The binder covers one flank of an Acidobacteriota 2-amino-4-hydroxy-6-hydroxymethyldihydropteridine pyrophosphokinase, where a helix runs alongside an exposed strand and small hydrophobic patches lie among charged side chains. Every structure and binding outcome here comes from computation, and none has been measured.

Target: MTSSKDALSPLRIYIELGSNLGDRERNLAEAIRRLAASRITIVSDSSVYETEPVGFEDQPWFLNQVIEAATSLDAEQTLSIFKAIEAEMGRKQSVRNGPRLIDIDLLFFGEQTIDLPHLKIPHPRAHLRRFVLAPLSEIAPDLRHPRLGKNCAELLHELQDRSQVRLFRQR

Starting minibinder, 79 residues: MYKELFESLSPEEQELVRKLLKEMDEALKSKGVGEPPRQERKAMRYAAIAAVEEGDEEDWAEHYYREVYLPLRELLRRQ

Predicted starting complex, target first:
């Protein structure tokens, strides 16, 4: 939490969750629980979508969900929390260097643009992925991409990605 | 996801979450605040689950009000 004198006011952020291993829906719920315990305030969650894998065709299908949240942490601190949650959830499956049960991606961090080797905001492929834009447009259709100038509904409409994305659980 | 998380709790934990949310509702009423918008209610619900699972129930409503609710309300008002 922030003080009024020396702390950042909270910003809206958008988080993509994905799971294609184990109990996928439970993994999404557990990630949300851990985020909520980590100075990240969940303010909206999209429906859960079942999605065709992109890039690696022999993978099981994903469940994907986008979360709108608020935080007074900076983007580096936020990413560190995401990585810690991913690691801890993977560690519970007891496989050294094993596959992760959950992917947690930072899509947008307020209106900021950040371009560092380890941290790119907005996420560099968010506007190219139906499994991101469909749930994101459900909860934030008017959110503008700070580099592209278009909102998420427009980006979804123009999207060339033909991968399947279908409703799994209505919000 | 709130429903899935809540249903995964034990009956005792579920009752504690309901107690925290009731205490928060009472705290808001005592401060003259009306029914909060949907996003603020969702934030409170997720935070209550987190508090019960971490064992942070004591004085939770007053702490949440000052440290989370007020800054969140200001953020969401701007949108």
């Amino acid at each position: 939490m922030t003080s009024s004198k020396d702390a950042l006011s909270p910003l809206r952020i958008y988080i993509e969750l994905g799971s294609n291993l184990g109990d996928r829906e439970r993994n999404l719920a557990e990630a949300i629980r851990r985020l909520a315990a980590s100075r990240i305030t969940i303010v909206s969650d999209s429906s859960v979508y079942e999605t065709e894998p992109v890039g690696f065709e022999d993978q099981p299908w994903f469940l994907n969900q986008v979360i709108e949240a608020a935080t007074s942490l900076d983007a580096e601190q936020t990413l560190s929390i995401f990585k810690a949650i991913e690691a801890e959830m993977g560690r519970k499956q007891s496989v050294r260097n094993g596959p992760r049960l959950i992917d947690i991606d930072l899509l947008f961090f307020g209106e900021q643009t950040i371009d560092l080797p380890h941290l790119k905001i907005p996420h560099p492929r968010a506007h190219l992925r139906r499994f991101v834009l469909a749930p994101l447009s459900e909860i934030a259709p008017d959110l503008r991409h700070p580099r592209l100038g278009k909102n998420c509904a427009e980006l979804l409409h123009e999207l060339q990605d033909r991968s399947q994305v279908r409703l799994f659980r209505q919000r | 996801m709130y429903k899935e998380l809540f249903e995964s709790l034990s009956p005792e934990e579920q009752e504690l979450v309901r107690k925290l949310l009731k205490e928060m509702d009472e705290a808001l009423k005592s401060k003259g605040v009306g029914e909060p918008p949907r996003q603020e209610r969702k934030a409170m619900r997720y935070a209550a689950i987190a508090a019960v699972e971490e064992g942070d129930e004591e004085d939770w409503a007053e702490h949440y009000y000052r440290e989370v609710y007020l800054p969140l309300r200001e953020l969401l008002r701007r949108q």

Mutations are always in the binder. Each step is compared with the parent sequence, the best design up to that point.

Could S10T and E53V boost binding? Loop residue S10 has no steady target contact, while E53, on helix 3, packs against target R33 and forms a salt bridge with it.

Result: Yes, predicted binding improves, and both mutations join the parent sequence. T10 stays clear of the target. V53 still packs against R33, and binder E54 takes over the salt bridge, so the arginine may now have both a nonpolar neighbor and a charge partner.

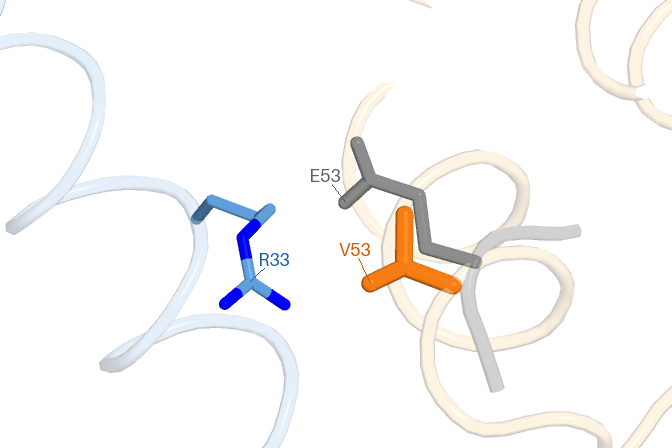
E53V beside target R33, with the old side chain gray, the new one orange and target residues blue. Each close-up shows one of several predicted models, with close polar atoms joined by dashes; only those that persist from model to model count as bonds in the text.

Does M1Y improve the fit? M1 nestles among target E25, L28, A29 and I32, and its backbone hydrogen-bonds to target D45.

Result: No, predicted binding is far worse, with no reliable pose. A rigid ring probably cannot follow this hollow as flexible methionine does.

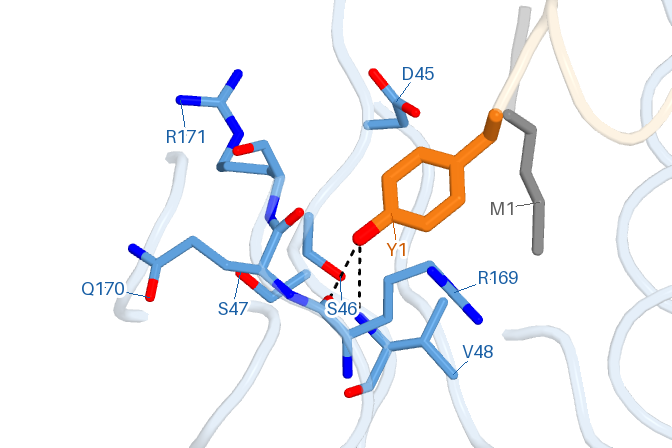
M1Y with target D45, V48 and R169.

Should M1N and Q39A be avoided? M1 fills that same hollow, and Q39, on helix 3, rests on target V43 and hydrogen-bonds to target E68.

Result: Yes, as a pair: predicted binding drops sharply, and the placement becomes uncertain. Both shorter side chains would give up packing, so either could be responsible.

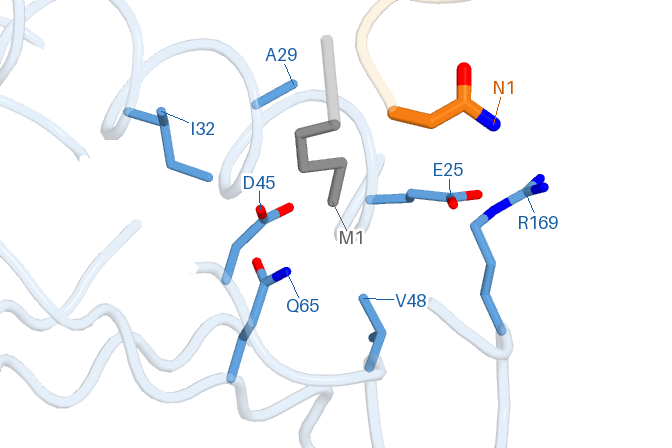
M1N overlaid on the parent pose, near target A29, I32 and D45.

Could Y64M strengthen binding? Y64, on helix 4, only grazes target T41.

Result: No, the prediction is far worse and yields no dependable pose. So faint a contact does not explain this; perhaps the tyrosine supports the binder's own fold.

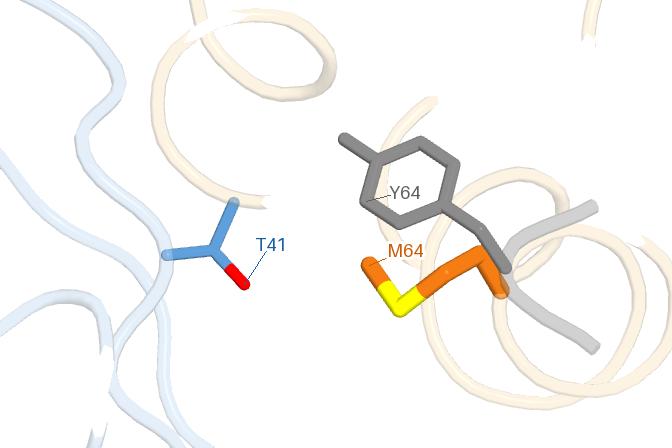
Y64M near target T41.

Do L5Y and Y46L improve complementarity? L5, on helix 1, lies against target A29 and R33. Y46, on helix 3, covers target I32 and I42 and hydrogen-bonds to target D45.

Result: No, modelled binding worsens greatly, without a clear docking position. Leucine cannot make that hydrogen bond and tyrosine may crowd position 5, but their effects cannot be separated.

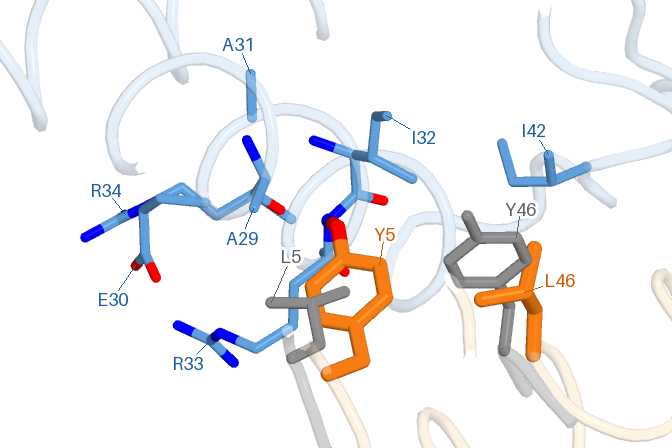
L5Y and Y46L around target A29, I32, R33 and I42.

Should M1S be avoided? This replaces the methionine lying against target L28, A29 and I32.

Result: Yes, predicted binding falls steeply, and no pose is trustworthy. With tyrosine and serine each losing alone, the hollow seems to need a long, flexible, nonpolar chain.

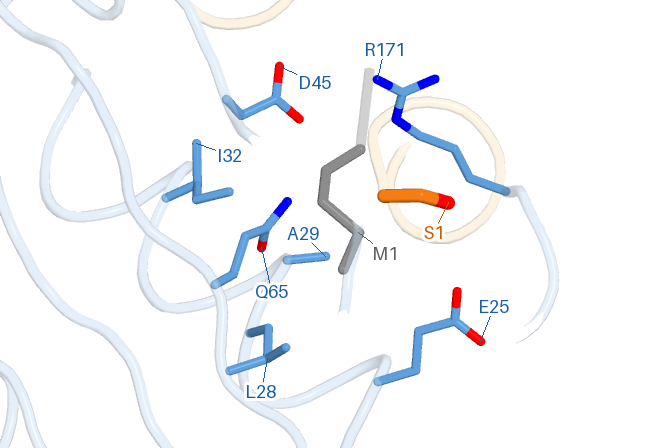
M1S with target L28, A29 and I32.

Could E4L boost binding? E4, on helix 1, forms a salt bridge with target R169 and sits near the like charge of target E25.

Result: Yes, predicted binding is far better, and the parent sequence takes on L4. It packs against target E25, R26 and A29. Removing repulsion and adding nonpolar contact apparently outweigh the loss of the salt bridge and of the hydrogen bonds from binder M1 and Q39.

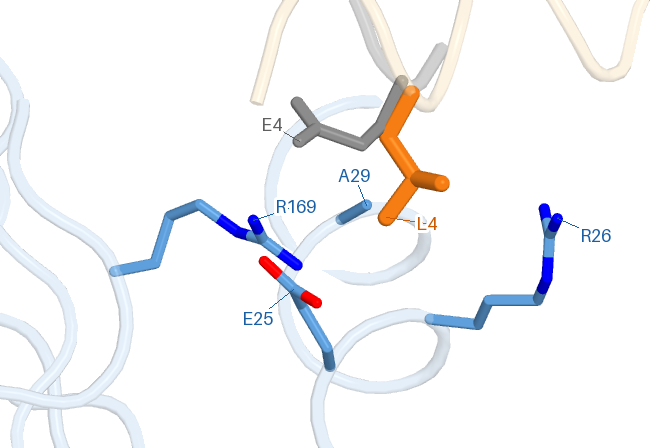
E4L among target E25, R26, A29 and R169.

Do Q39I and E54M improve the interface? Q39 rests on target V43, while E54 pairs with target R33 and touches target A37.

Result: No, computed binding is much worse. I39 and M54 keep the packing on V43 and A37, but the salt bridge disappears. That is a plausible cause, though neither mutation is tested alone.

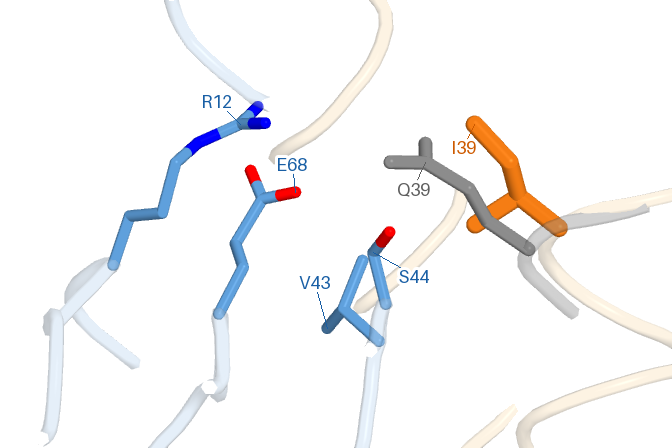
Q39I near target R12, V43 and E68.

Should L76A be avoided? L76, on helix 4, just brushes target R12 and V43.

Result: Yes, expected binding drops heavily. A76 only skims R12, binder K42 loses packing on target S44 and D45, and binder A43 loses its backbone hydrogen bond to target I42. The leucine may help seat the binder against the strand.

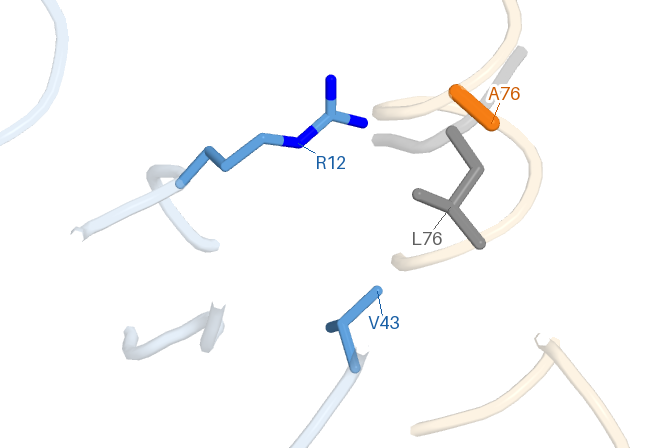
L76A beside target R12 and V43.

Could L4V, L5I, K42L and A50H strengthen binding? L4 and L5 cover the target helix from E25 to R33. K42 packs against target S44 and forms a salt bridge with target D45, and A50 meets target A36 and A37.

Result: No, predicted binding declines. I5 adds contact with target I32, but V4 scarcely reaches the helix, L42 loses D45, and H50 loses A36. Binder E54 also loses its salt bridge, so the cost may be shared.

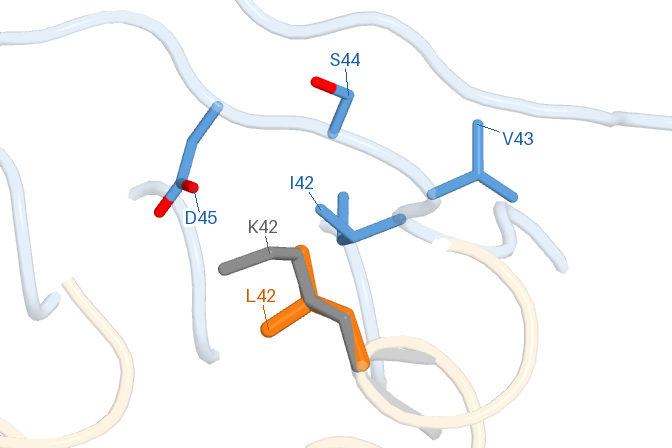
K42L beside target S44 and D45.

Do K42H, L76E, R78F and Q79E improve the fit? K42 pairs with target D45. L76 lightly touches target R12 and V43, R78 grazes target D6 and P10, and Q79 hydrogen-bonds to R12.

Result: No, modelled binding worsens. H42 trades its salt bridge for a hydrogen bond, E76 only brushes R12, and F78 has no steady contact. E79 gains a salt bridge with R12, apparently too little to compensate.

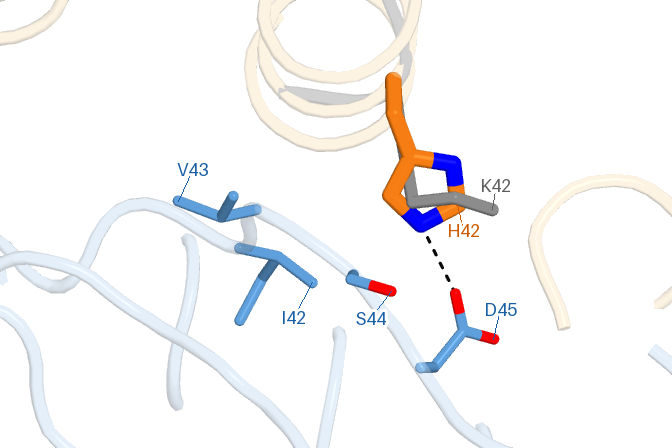
K42H along target I42, V43, S44 and D45.

Should L4Y, S8D, Q39Y and Y46I be avoided? L4 sits against target E25, R26 and A29, and S8 grazes R26. Q39 rests on target V43, and Y46 bridges target I32, I42 and D45.

Result: Yes, together they make predicted binding far worse and leave the pose unresolved. Added bulk at 4 and 39, or the missing hydroxyl at 46, could contribute.

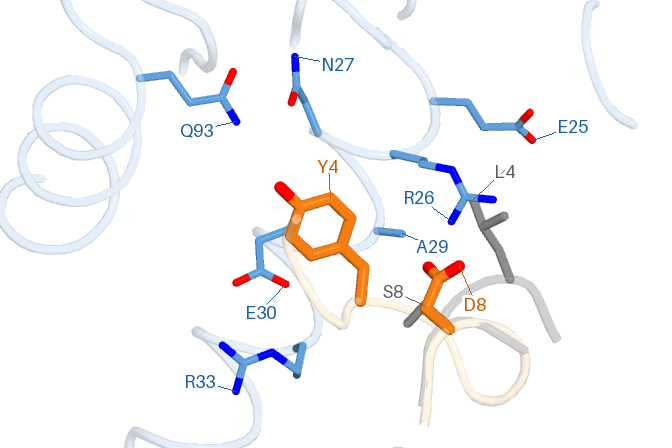
L4Y and S8D overlaid on the parent pose, near target E25, R26 and A29.

Could M1E, Q39N, A50S and E54F boost binding? M1 fills its hollow, Q39 meets target V43, A50 faces target A36 and A37, and E54 pairs with target R33.

Result: No, the prediction is much worse, with no credible placement. Glutamate would bring negative charge near target E25 and D45, and phenylalanine cannot form a salt bridge, but no single cause is isolated.

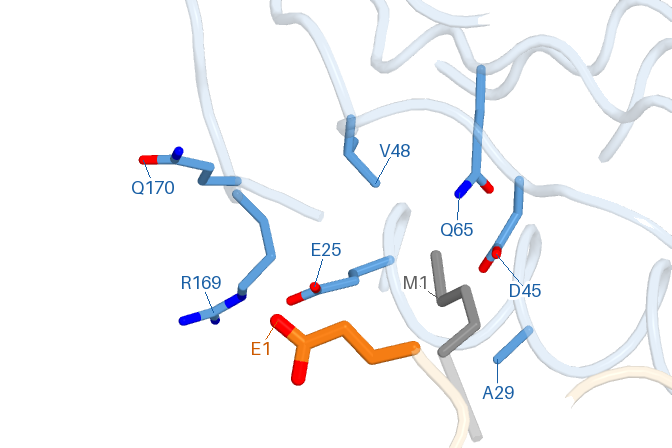
M1E overlaid on the parent pose, near target E25, A29 and D45.

Does L5Q improve complementarity? L5 lies on target A29 and R33.

Result: No, computed binding is far worse. Q5 keeps both contacts and even hydrogen-bonds to the A29 backbone, but binder A43 loses its backbone bond to target I42. A polar amide probably suits this patch less well than leucine.

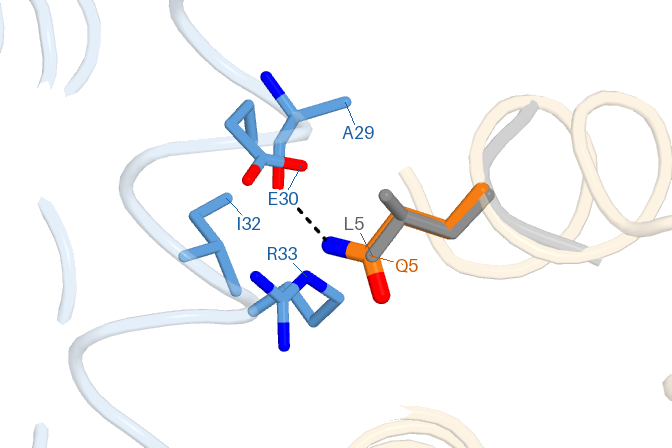
L5Q against target A29 and R33.

Should K19R and V53E be avoided? K19, on helix 2, has no steady target contact, and V53 packs against target R33.

Result: Yes, the pair lowers predicted binding. R19 stays off the target, and E53 touches R33 without regaining its salt bridge. This fits a preference for valine, although K19R may contribute.

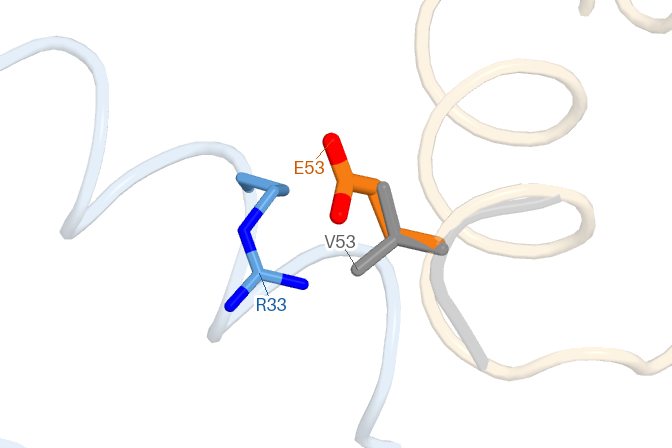
V53E beside target R33.

Could T10S, A27I, D56R and R73K strengthen binding? None of the four existing residues touches the target steadily.

Result: Yes, predicted binding improves, and all four enter the parent sequence. Of these, only R56 reaches the target, grazing A37, while binder Q39 regains its hydrogen bond to target E68. The contacts do not clearly explain the gain.

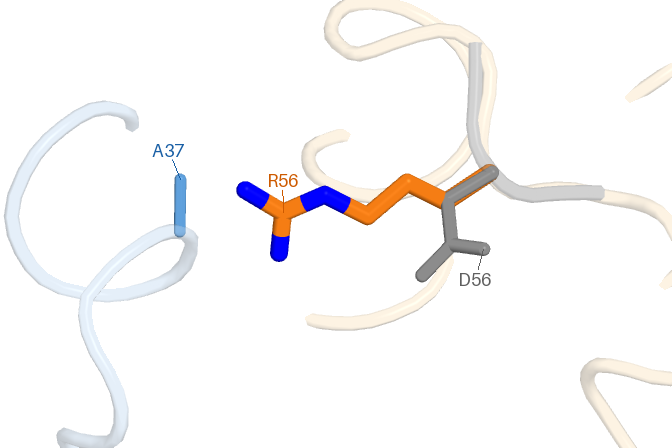
D56R near target A37.

Does L4E improve the interface? L4 covers target E25, R26 and A29.

Result: No, predicted binding worsens. E4 loses that packing and again sits near the negative charge of E25, supporting the case for leucine here.

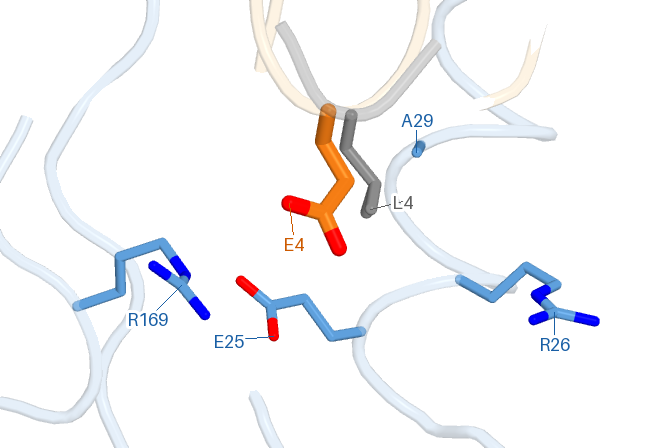
L4E among target E25, R26, A29 and R169.

The best design carries E4L, A27I, E53V, D56R and R73K, with position 10 back to serine. It is predicted to bind far better than the start, with a confidently modelled interface.

Final sequence: MYKLLFESLSPEEQELVRKLLKEMDEILKSKGVGEPPRQERKAMRYAAIAAVVEGREEDWAEHYYREVYLPLKELLRRQ

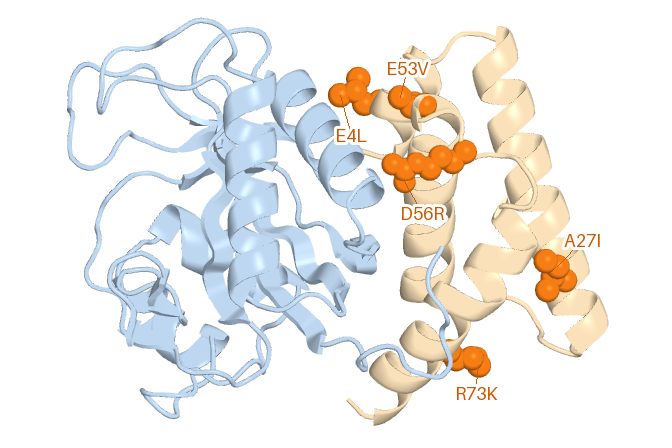
The final complex, with the target pale blue, the binder pale orange and side chains that differ from the start as orange spheres.

Against the target helix, the predictions favor well-sized nonpolar side chains: methionine at binder position 1 and leucines at 4 and 5, the positions with the most direct evidence. Further along, they are consistent with a small A50 facing target A36 and A37, and with V53 packing against target R33 while E54 supplies the countercharge.

Along the strand, the favored design keeps binder K42 and Y46 bonded to target D45, binder A43 paired with the backbone of target I42, and binder Q39 reaching target E68. These side chains were changed only in combination, so their individual worth is less certain.

The predictions argue against aromatic or small polar residues at position 1, negative charge at 4 and glutamine at 5. They also favor keeping binder Y64 and L76, which hardly touch the target yet prove costly to replace.